# Shaping a minibinder against CheW

The target is the chemotaxis protein CheW from Myxococcota, possibly a single domain of it.

Target sequence: MTGKVQKRATLVPSAPPKGRALKPSRANEISEFLAFGLGGEAFALPLNTVREILKVQPITEVPRARPYVLGILSVRGRITTVIDLRRRLRMADATSTKQSRILLVSSGDEIIGMLVDEVYQVYRLHEDEMEMAAVVAGDLSEYVFGIGRPGGGADGERETDDILILLDPEPLLKR

Starting binder, a 65-residue minibinder: MSRDEEILEWLERYIRRYTERAERYIRAGDDENARAIIRILRILIAVFERRYARYLERLEREERQ

Co-folded model of the target and the binder:
């Protein structure tokens, strides 16, 4: 059981299709993450939570918003709040560059824009390439599933020896 | 080397790298980046501790069998 499962849909036991015996859990061992840069570190979000990647565009400021809220954008006629993910995670501020992007991220019915320093690539991580973290309230781990080591297997496909900090979008979307 | 041992060595390497980065930021007076790195370091340490506990439990089971 993952710590994020709470909720919206309860696991429903179902008969295995066609009456299969216990199967290797290989399909459950691979998760896809979109990696991006933030404060000189590599972070990642589950790919299925990223709806769209936008170039930075003018943002309408909102009075009295939380310090990490940059404002709002209209995306195809829908008003979307945009946050500065550096500020949300309490990292050092930086000026947007041409590499900066806004990720439209969803969890459940909520969609929010997140300004990031640049977008890297999609990583496919096996279960044994991820190490889950315990959540501590008021700590960065409140927003983090764990860490990933892309290409930590034998094949050497990783481009760097960096880690991925795996973010949970659900607490990031809460006000 | 067992899988747990490989993962623990990998985690130790990153813990060392992040400790060195935090020290460099502290020495430069860059408090915001130092604090950010230290928060990540806490995650790495927590992950290490969890893996290490699992490793010890497995060793105990293997000795009983």
């Amino acid at each position: 059981m993952t710590g994020k499962v709470q909720k919206r849909a309860t696991l429903v036991p179902s008969a295995p299709p066609k009456g299969r015996a216990l199967k290797p859990s290989r399909a459950n061992e691979i998760s896809e993450f979109l990696a991006f840069g933030l404060g000189g570190e590599a972070f990642a979000l589950p790919l299925n939570t990223v709806r769209e990647i936008l170039k930075v565009q003018p943002i309408t400021e909102v009075p009295r918003a939380r310090p990490y809220v940059l404002g709002i954008l209209s995306v195809r006629g829908r008003i979307t709040t945009v946050i500065d993910l550096r500020r949300r995670l309490r990292m050092a501020d930086a000026t947007s560059t041409k590499q900066s992007r806004i990720l439209l991220v969803s969890s459940g019915d909520e969609i929010i824009g997140m300004l990031v320093d640049e977008v890297y690539q999609v990583y496919r991580l096996h279960e044994d390439e991820m190490e889950m973290a315990a959540v501590v309230a008021g700590d960065l781990s409140e927003y983090v599933f764990g860490i990933g080591r892309p290409g930590g297997g034998a094949d050497g496909e990783r481009e760097t020896d960096d880690i991925l900090i795996l973010l949970d979008p659900e607490p990031l979307l809460k006000r | 080397m067992s899988r747990d041992e490989e993962i623990l060595e990998w985690l130790e390497r990153y813990i060392r790298r992040y400790t060195e980065r935090a020290e460099r930021y502290i020495r430069a007076g860059d408090d915001e980046n130092a604090r950010a790195i230290i928060r990540i370091l806490r995650i790495l340490i927590a992950v290490f501790e969890r893996r290490y506990a699992r490793y010890l439990e497995r060793l105990e089971r293997e000795e009983r069998q």

The site on CheW combines hydrophobic residues, including Leu140, Val144, Ile147, Ile163 and Ile165, with acidic ones, including Glu41, Glu131, Asp161 and Asp162. The binder meets it with two helices. None of these binders has been made or tested, so every structure and outcome is a prediction.

Each step starts from the best design so far and is compared with it. Swapped residues belong to the binder, and the partners they touch belong to CheW.

## 1. R13M and I40M

Problem: Arg13 has no steady partner, while Ile40 rests on Glu41 and Ile165. What happens when both become methionine?

Solution: Predicted affinity decreases sharply, and the pair is dropped. The model cannot place the binder reliably, and neither swap can be blamed individually.

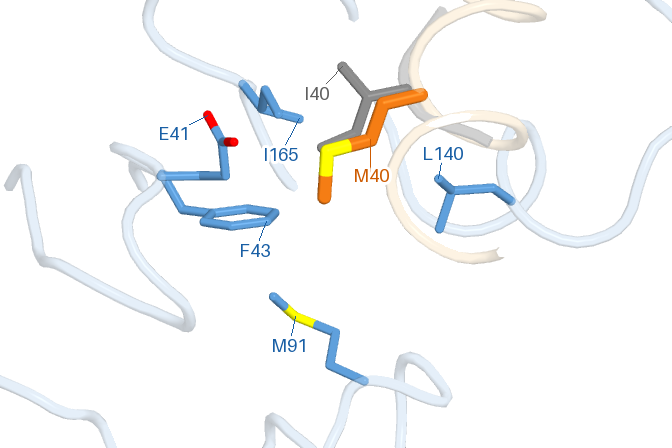
I40M near CheW's Glu41, Leu140 and Ile165, with the old side chain gray, the new one orange and target residues blue. The close-ups each come from a single predicted structure, whose polar contacts are dashed; the text goes by what most predictions agree on, which may be fewer bonds.

## 2. R51F

Problem: Arg51, on the second helix, forms a salt bridge with Glu131. How does phenylalanine fare there?

Solution: The swap brings a large decrease in predicted affinity and is discarded. No dependable pose emerges. Phenylalanine cannot pair with a carboxylate, so the charge probably matters.

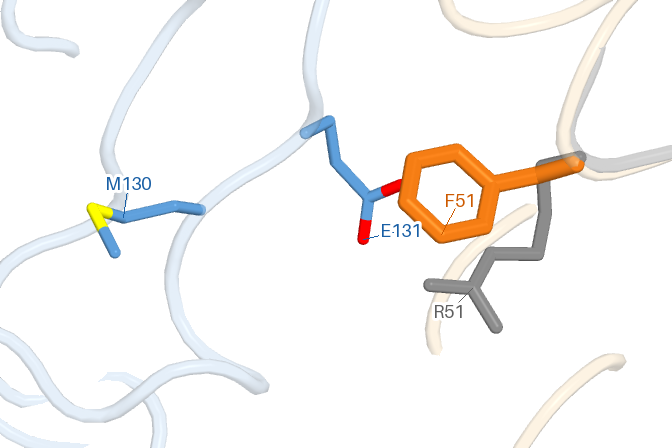
R51F, overlaid on the earlier design's pose, beside CheW's Met130 and Glu131.

## 3. I40T

Problem: What does threonine do in place of Ile40, which lies against Glu41 and Ile165?

Solution: Predicted affinity decreases steeply, so isoleucine stays. The binder's placement becomes uncertain. Threonine is also branched but is smaller and polar, and likely covers Ile165 poorly.

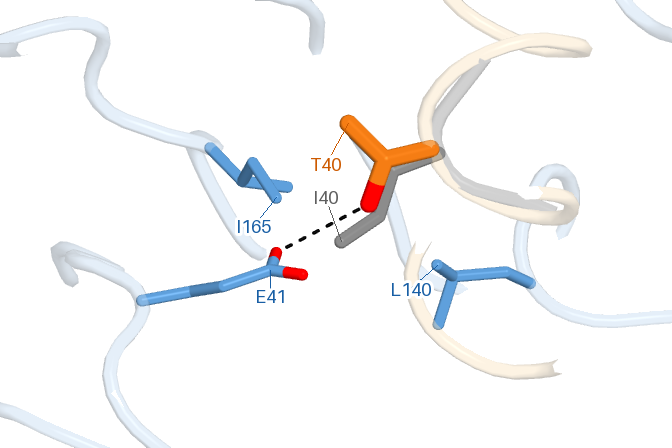
I40T with CheW's Glu41, Leu140 and Ile165.

## 4. Y18V

Problem: Tyr18, on the first helix, hydrogen-bonds to Glu41 and leans on it and Ile163. What follows from a swap to valine?

Solution: There is a large decrease in predicted affinity, and valine is set aside. The model settles on no trustworthy arrangement. Valine presumably lacks the reach and the polar group to engage Glu41.

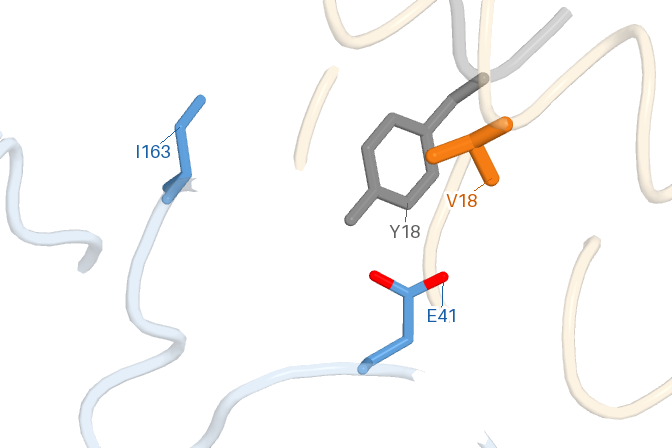
Y18V with CheW's Glu41 and Ile163.

## 5. I43L

Problem: Ile43 sits among Leu140, Ser141, Val144 and Ile147. What does its isomer, leucine, do?

Solution: Predicted affinity increases, making this the best design so far. Leu43 touches Ser141, Val144 and Ile165, while the binder's Arg3 and Tyr14 shed some contacts. The contacts alone do not explain the gain, though leucine may fit better and generally favors helices.

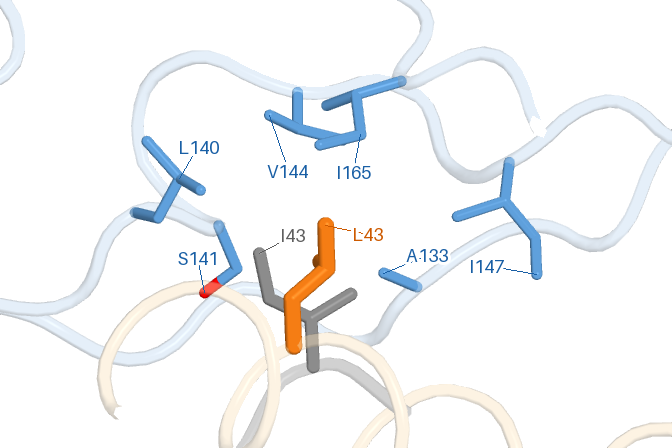
I43L among CheW's Leu140, Ser141, Val144, Ile147 and Ile165.

## 6. Y18R

Problem: Tyr18 still lies against Glu41 and hydrogen-bonds to it. How does arginine compare?

Solution: An increase in predicted affinity carries this swap forward. Arg18 forms salt bridges with Glu41 and Asp162 and lies along Ile163. The binder's Arg17 also pairs with Asp162, and its Tyr14 meets Arg149. A long, positive side chain seems well matched to this acidic edge.

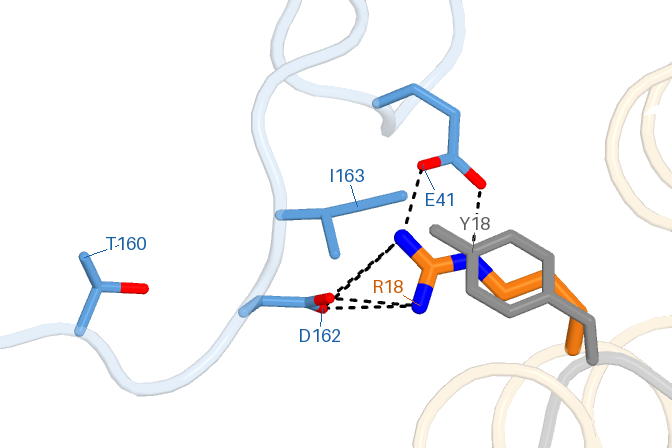
Y18R with CheW's Glu41, Asp162 and Ile163.

## 7. Y14N and A36M

Problem: Tyr14 hydrogen-bonds to Arg149 and contacts it, Asp162 and Ile163, while Ala36 touches Met91. What do asparagine at 14 and methionine at 36 do together?

Solution: Predicted affinity increases greatly, and both swaps are kept. Asn14 bonds to the Asp161 backbone and touches Ile163, and Met36 spans Met91 and Leu140. The binder's Trp10 gains contact with Gly148 and Asp161, including a backbone hydrogen bond, although its Arg17 leaves Asp162. Asparagine may make room for Trp10 while methionine covers more hydrophobic surface, but their shares cannot be separated.

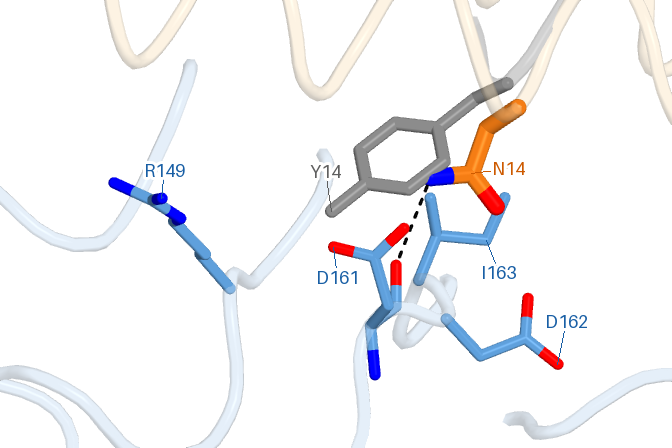
Y14N with CheW's Arg149, Asp161, Asp162 and Ile163.

## 8. R39Y

Problem: Arg39 hydrogen-bonds to the Leu89 backbone and rests on Leu140. What does tyrosine change?

Solution: Predicted affinity decreases, so arginine remains. Tyr39 reaches Val136, Gly138, Leu140 and Ser141 but lacks the Leu89 bond. The binder's Met36 loses Leu140 and its Leu43 loses Val144. The new contacts apparently fail to repay these losses.

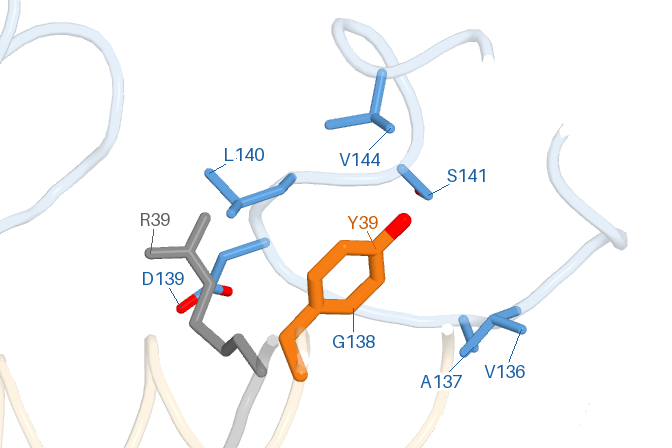
R39Y with CheW's Val136, Gly138, Leu140 and Ser141.

## 9. R50K

Problem: Arg50 donates a hydrogen bond to the Met132 backbone. What is the effect of lysine?

Solution: Predicted affinity is about the same, and the swap is not adopted. Lys50 only grazes Met132, which suggests that this bond contributes little.

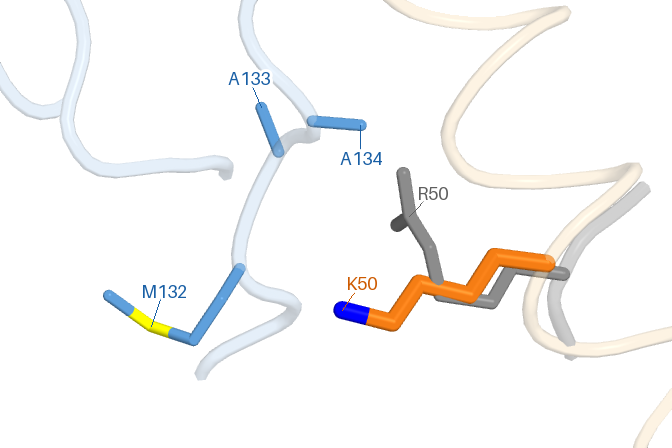
R50K beside CheW's Met132, Ala133 and Ala134.

## 10. R39F

Problem: How does phenylalanine serve in place of Arg39, with its Leu89 backbone bond and Leu140 contact?

Solution: The result is a decrease in predicted affinity, and the swap is rejected. Phe39 lies against Val136, Gly138, Leu140, Ser141 and Val144, while the binder's Leu43 loses Val144. As with tyrosine, broader contact seems not to replace the Leu89 bond.

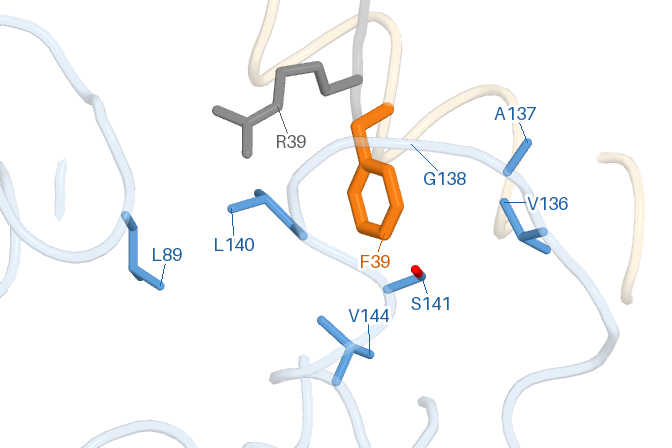
R39F with CheW's Leu89, Val136, Leu140 and Val144.

## 11. R18W

Problem: Arg18 pairs with Glu41 and Asp162 and touches Ile163. What happens with tryptophan?

Solution: Predicted affinity decreases heavily, so Arg18 is retained. Trp18 keeps only Ile163, and the binder's Trp10 loses its bonds to the Asp161 and Asp162 backbone. Taken with valine, this suggests that position 18 needs to engage Glu41, as tyrosine and arginine do.

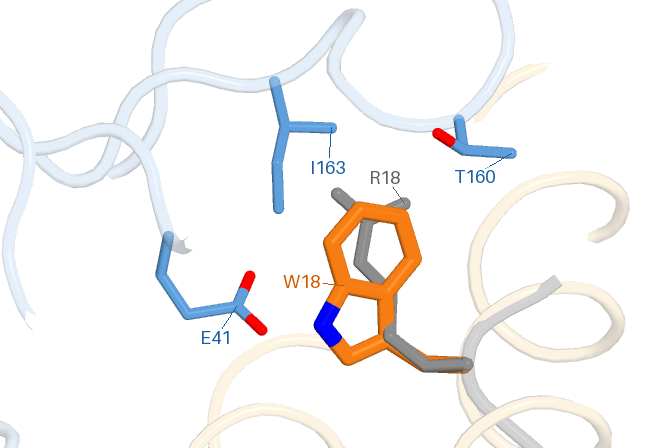
R18W, with the old binder overlaid on the new pose, near CheW's Glu41 and Ile163.

## 12. L43T

Problem: In the best design so far, Leu43 nestles against Val144 and Ile147. How does threonine fare?

Solution: A large decrease in predicted affinity rules it out. Thr43 touches only Ile147, which the binder's Trp10 no longer contacts. A small polar side chain probably leaves this hydrophobic patch underfilled.

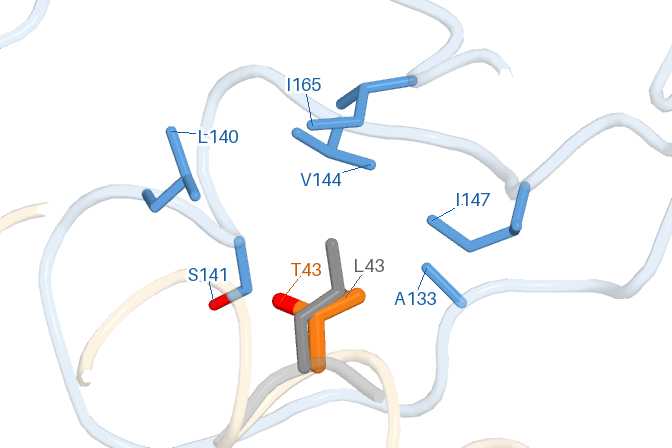
L43T with CheW's Leu140, Val144 and Ile147.

## 13. N14Q and M36A

Problem: Asn14 bonds to the Asp161 backbone and touches Ile163, while Met36 covers Met91 and Leu140. What do glutamine at 14 and alanine at 36 do?

Solution: Predicted affinity decreases sharply, and neither swap is kept. Gln14 retains asparagine's contacts, but Ala36 reaches only Met91. The binder shifts, and its Trp10 loses Gly148 and Asp161. The longer amide, the lost hydrophobic cover or both could be responsible.

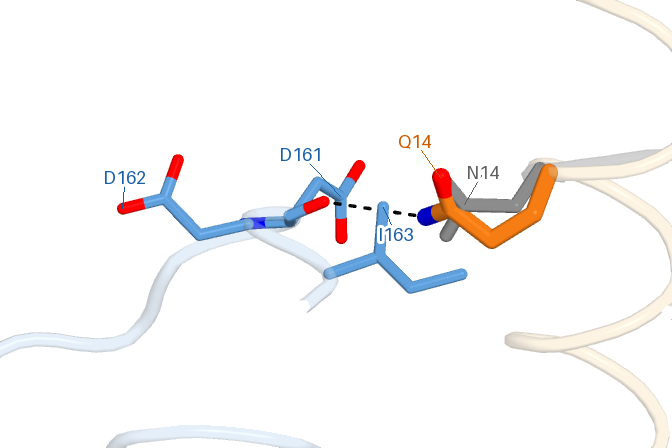
N14Q with CheW's Asp161, Asp162 and Ile163.

## 14. I40F

Problem: Ile40 continues to rest on Glu41 and Ile165. What comes of a swap to phenylalanine?

Solution: The decrease in predicted affinity is large, and isoleucine stays. Phe40 adds Leu140 and Ile163 to the old contacts, while the binder's Arg39 loses Leu140. The contacts do not explain so large a loss, but the ring may crowd a space shaped for isoleucine.

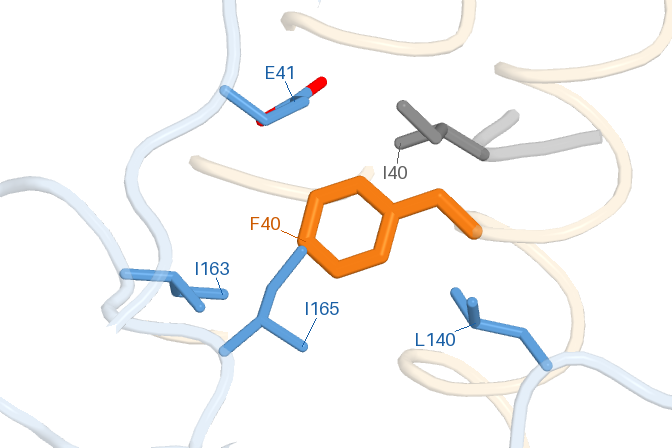
I40F with CheW's Glu41, Leu140, Ile163 and Ile165.

## 15. L43F

Problem: What does phenylalanine do where Leu43 meets Val144 and Ile147?

Solution: Predicted affinity decreases, leaving leucine in place. Phe43 keeps both partners and adds Ala133 and Gly146. Alongside isoleucine and threonine, this suggests that shape matters more here than the extent of contact.

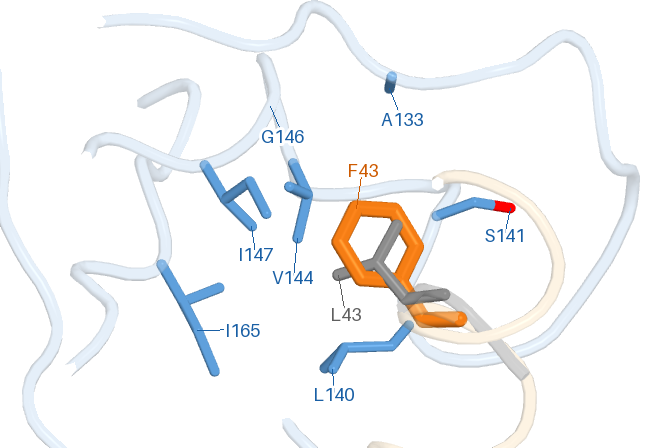
L43F with CheW's Ala133, Val144, Gly146 and Ile147.

## 16. R3K

Problem: Arg3, near the start of the first helix, forms a salt bridge with Asp128. How does lysine compare?

Solution: Little changes in predicted affinity, and the best design so far stands. Lys3 gives up the bridge and sits near the similarly charged Arg149, so this outlying pair appears dispensable.

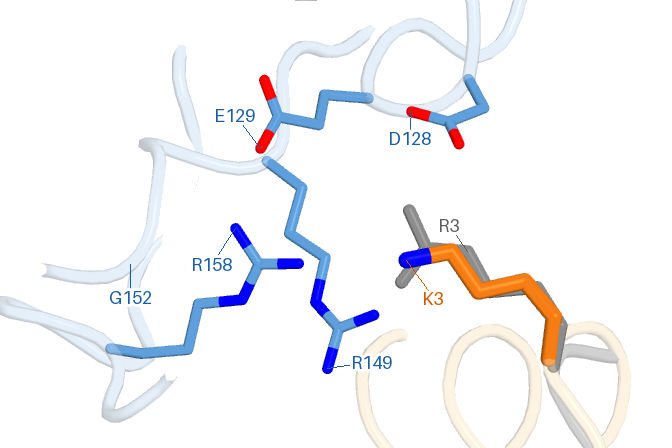
R3K with CheW's Asp128 and Arg149.

## 17. R21Q

Problem: Arg21 forms a salt bridge with Glu41. What is the effect of neutral glutamine?

Solution: Predicted affinity decreases, and the swap is left behind. Gln21 hardly reaches Glu41, so the lost charge pair is the likely cause.

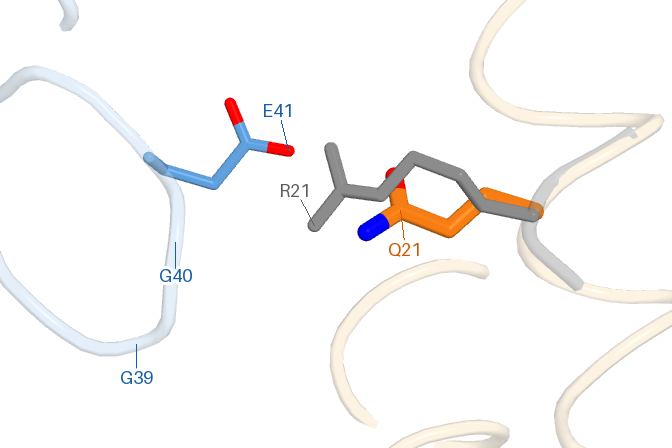
R21Q beside CheW's Gly39, Gly40 and Glu41.

## 18. R21D

Problem: What happens when aspartate replaces Arg21, the salt-bridge partner of Glu41?

Solution: This time predicted affinity decreases steeply, and Arg21 stays. Asp21 puts a negative charge near Glu41, and contacts elsewhere rearrange. The order of arginine, then glutamine, then aspartate fits attraction giving way to repulsion.

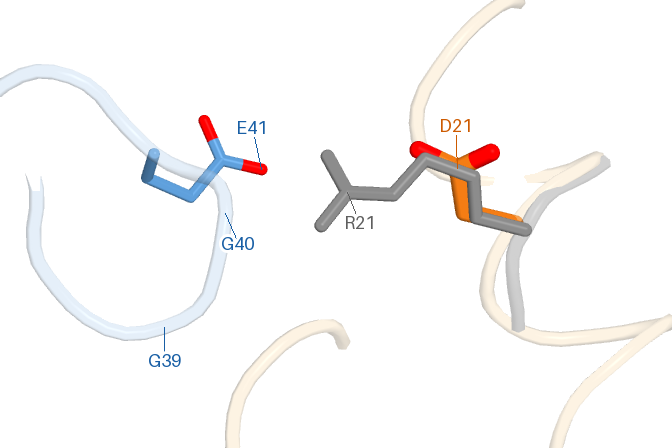
R21D beside CheW's Gly39, Gly40 and Glu41.

## 19. R39I

Problem: Arg39 bonds to the Leu89 backbone and lies on Leu140. What does isoleucine do there?

Solution: Predicted affinity decreases, so the swap is not taken up. Ile39 keeps Leu140, but the binder's Met36 loses it. All three replacements for Arg39 forfeit the Leu89 bond, which points to that bond as the common cause.

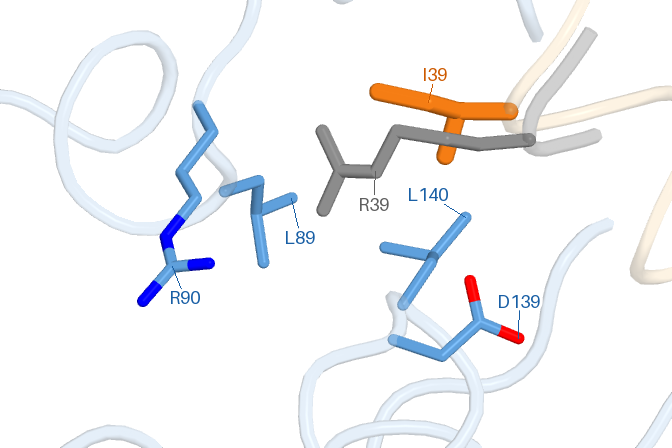
R39I with CheW's Leu89, Arg90 and Leu140.

## What CheW wants from a binder

The best design overall comes from step 7 and carries Y14N, Y18R, A36M and I43L. Its predicted affinity is far above that of the start, and its interface is modelled with confidence.

Final sequence: MSRDEEILEWLERNIRRRTERAERYIRAGDDENARMIIRILRLLIAVFERRYARYLERLEREERQ

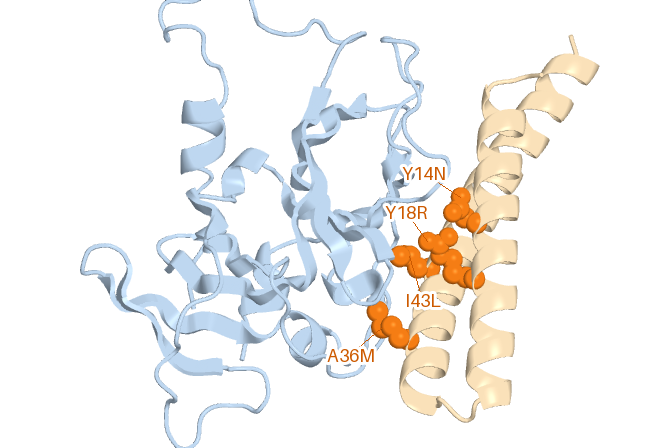
The final complex, with CheW pale blue, the binder pale orange and side chains that differ from the start as orange spheres.

At the hydrophobic center, the predictions favor medium-sized aliphatic side chains: the binder's Ile40 against CheW's Ile165, and its Leu43 against Val144 and Ile147. Both positions fare worse with threonine or phenylalanine, even though the ring touches more of the target.

Around that center, the predictions favor arginine at binder positions 18 and 21, facing CheW's Glu41, and at 51, facing Glu131. They also favor it at 39, where it bonds to the target's Leu89 backbone. Hydrophobic replacements at 18, 39 and 51 are best avoided, as is removing or, above all, reversing the charge at 21.

The binder's Asn14 and Met36 are favored as a pair, reaching CheW's Asp161 backbone and its Met91 and Leu140, respectively. The binder's Trp10 makes broad contact nearby, though no swap tests it. Binder positions 3 and 50 appear more forgiving, each accepting lysine with little predicted change.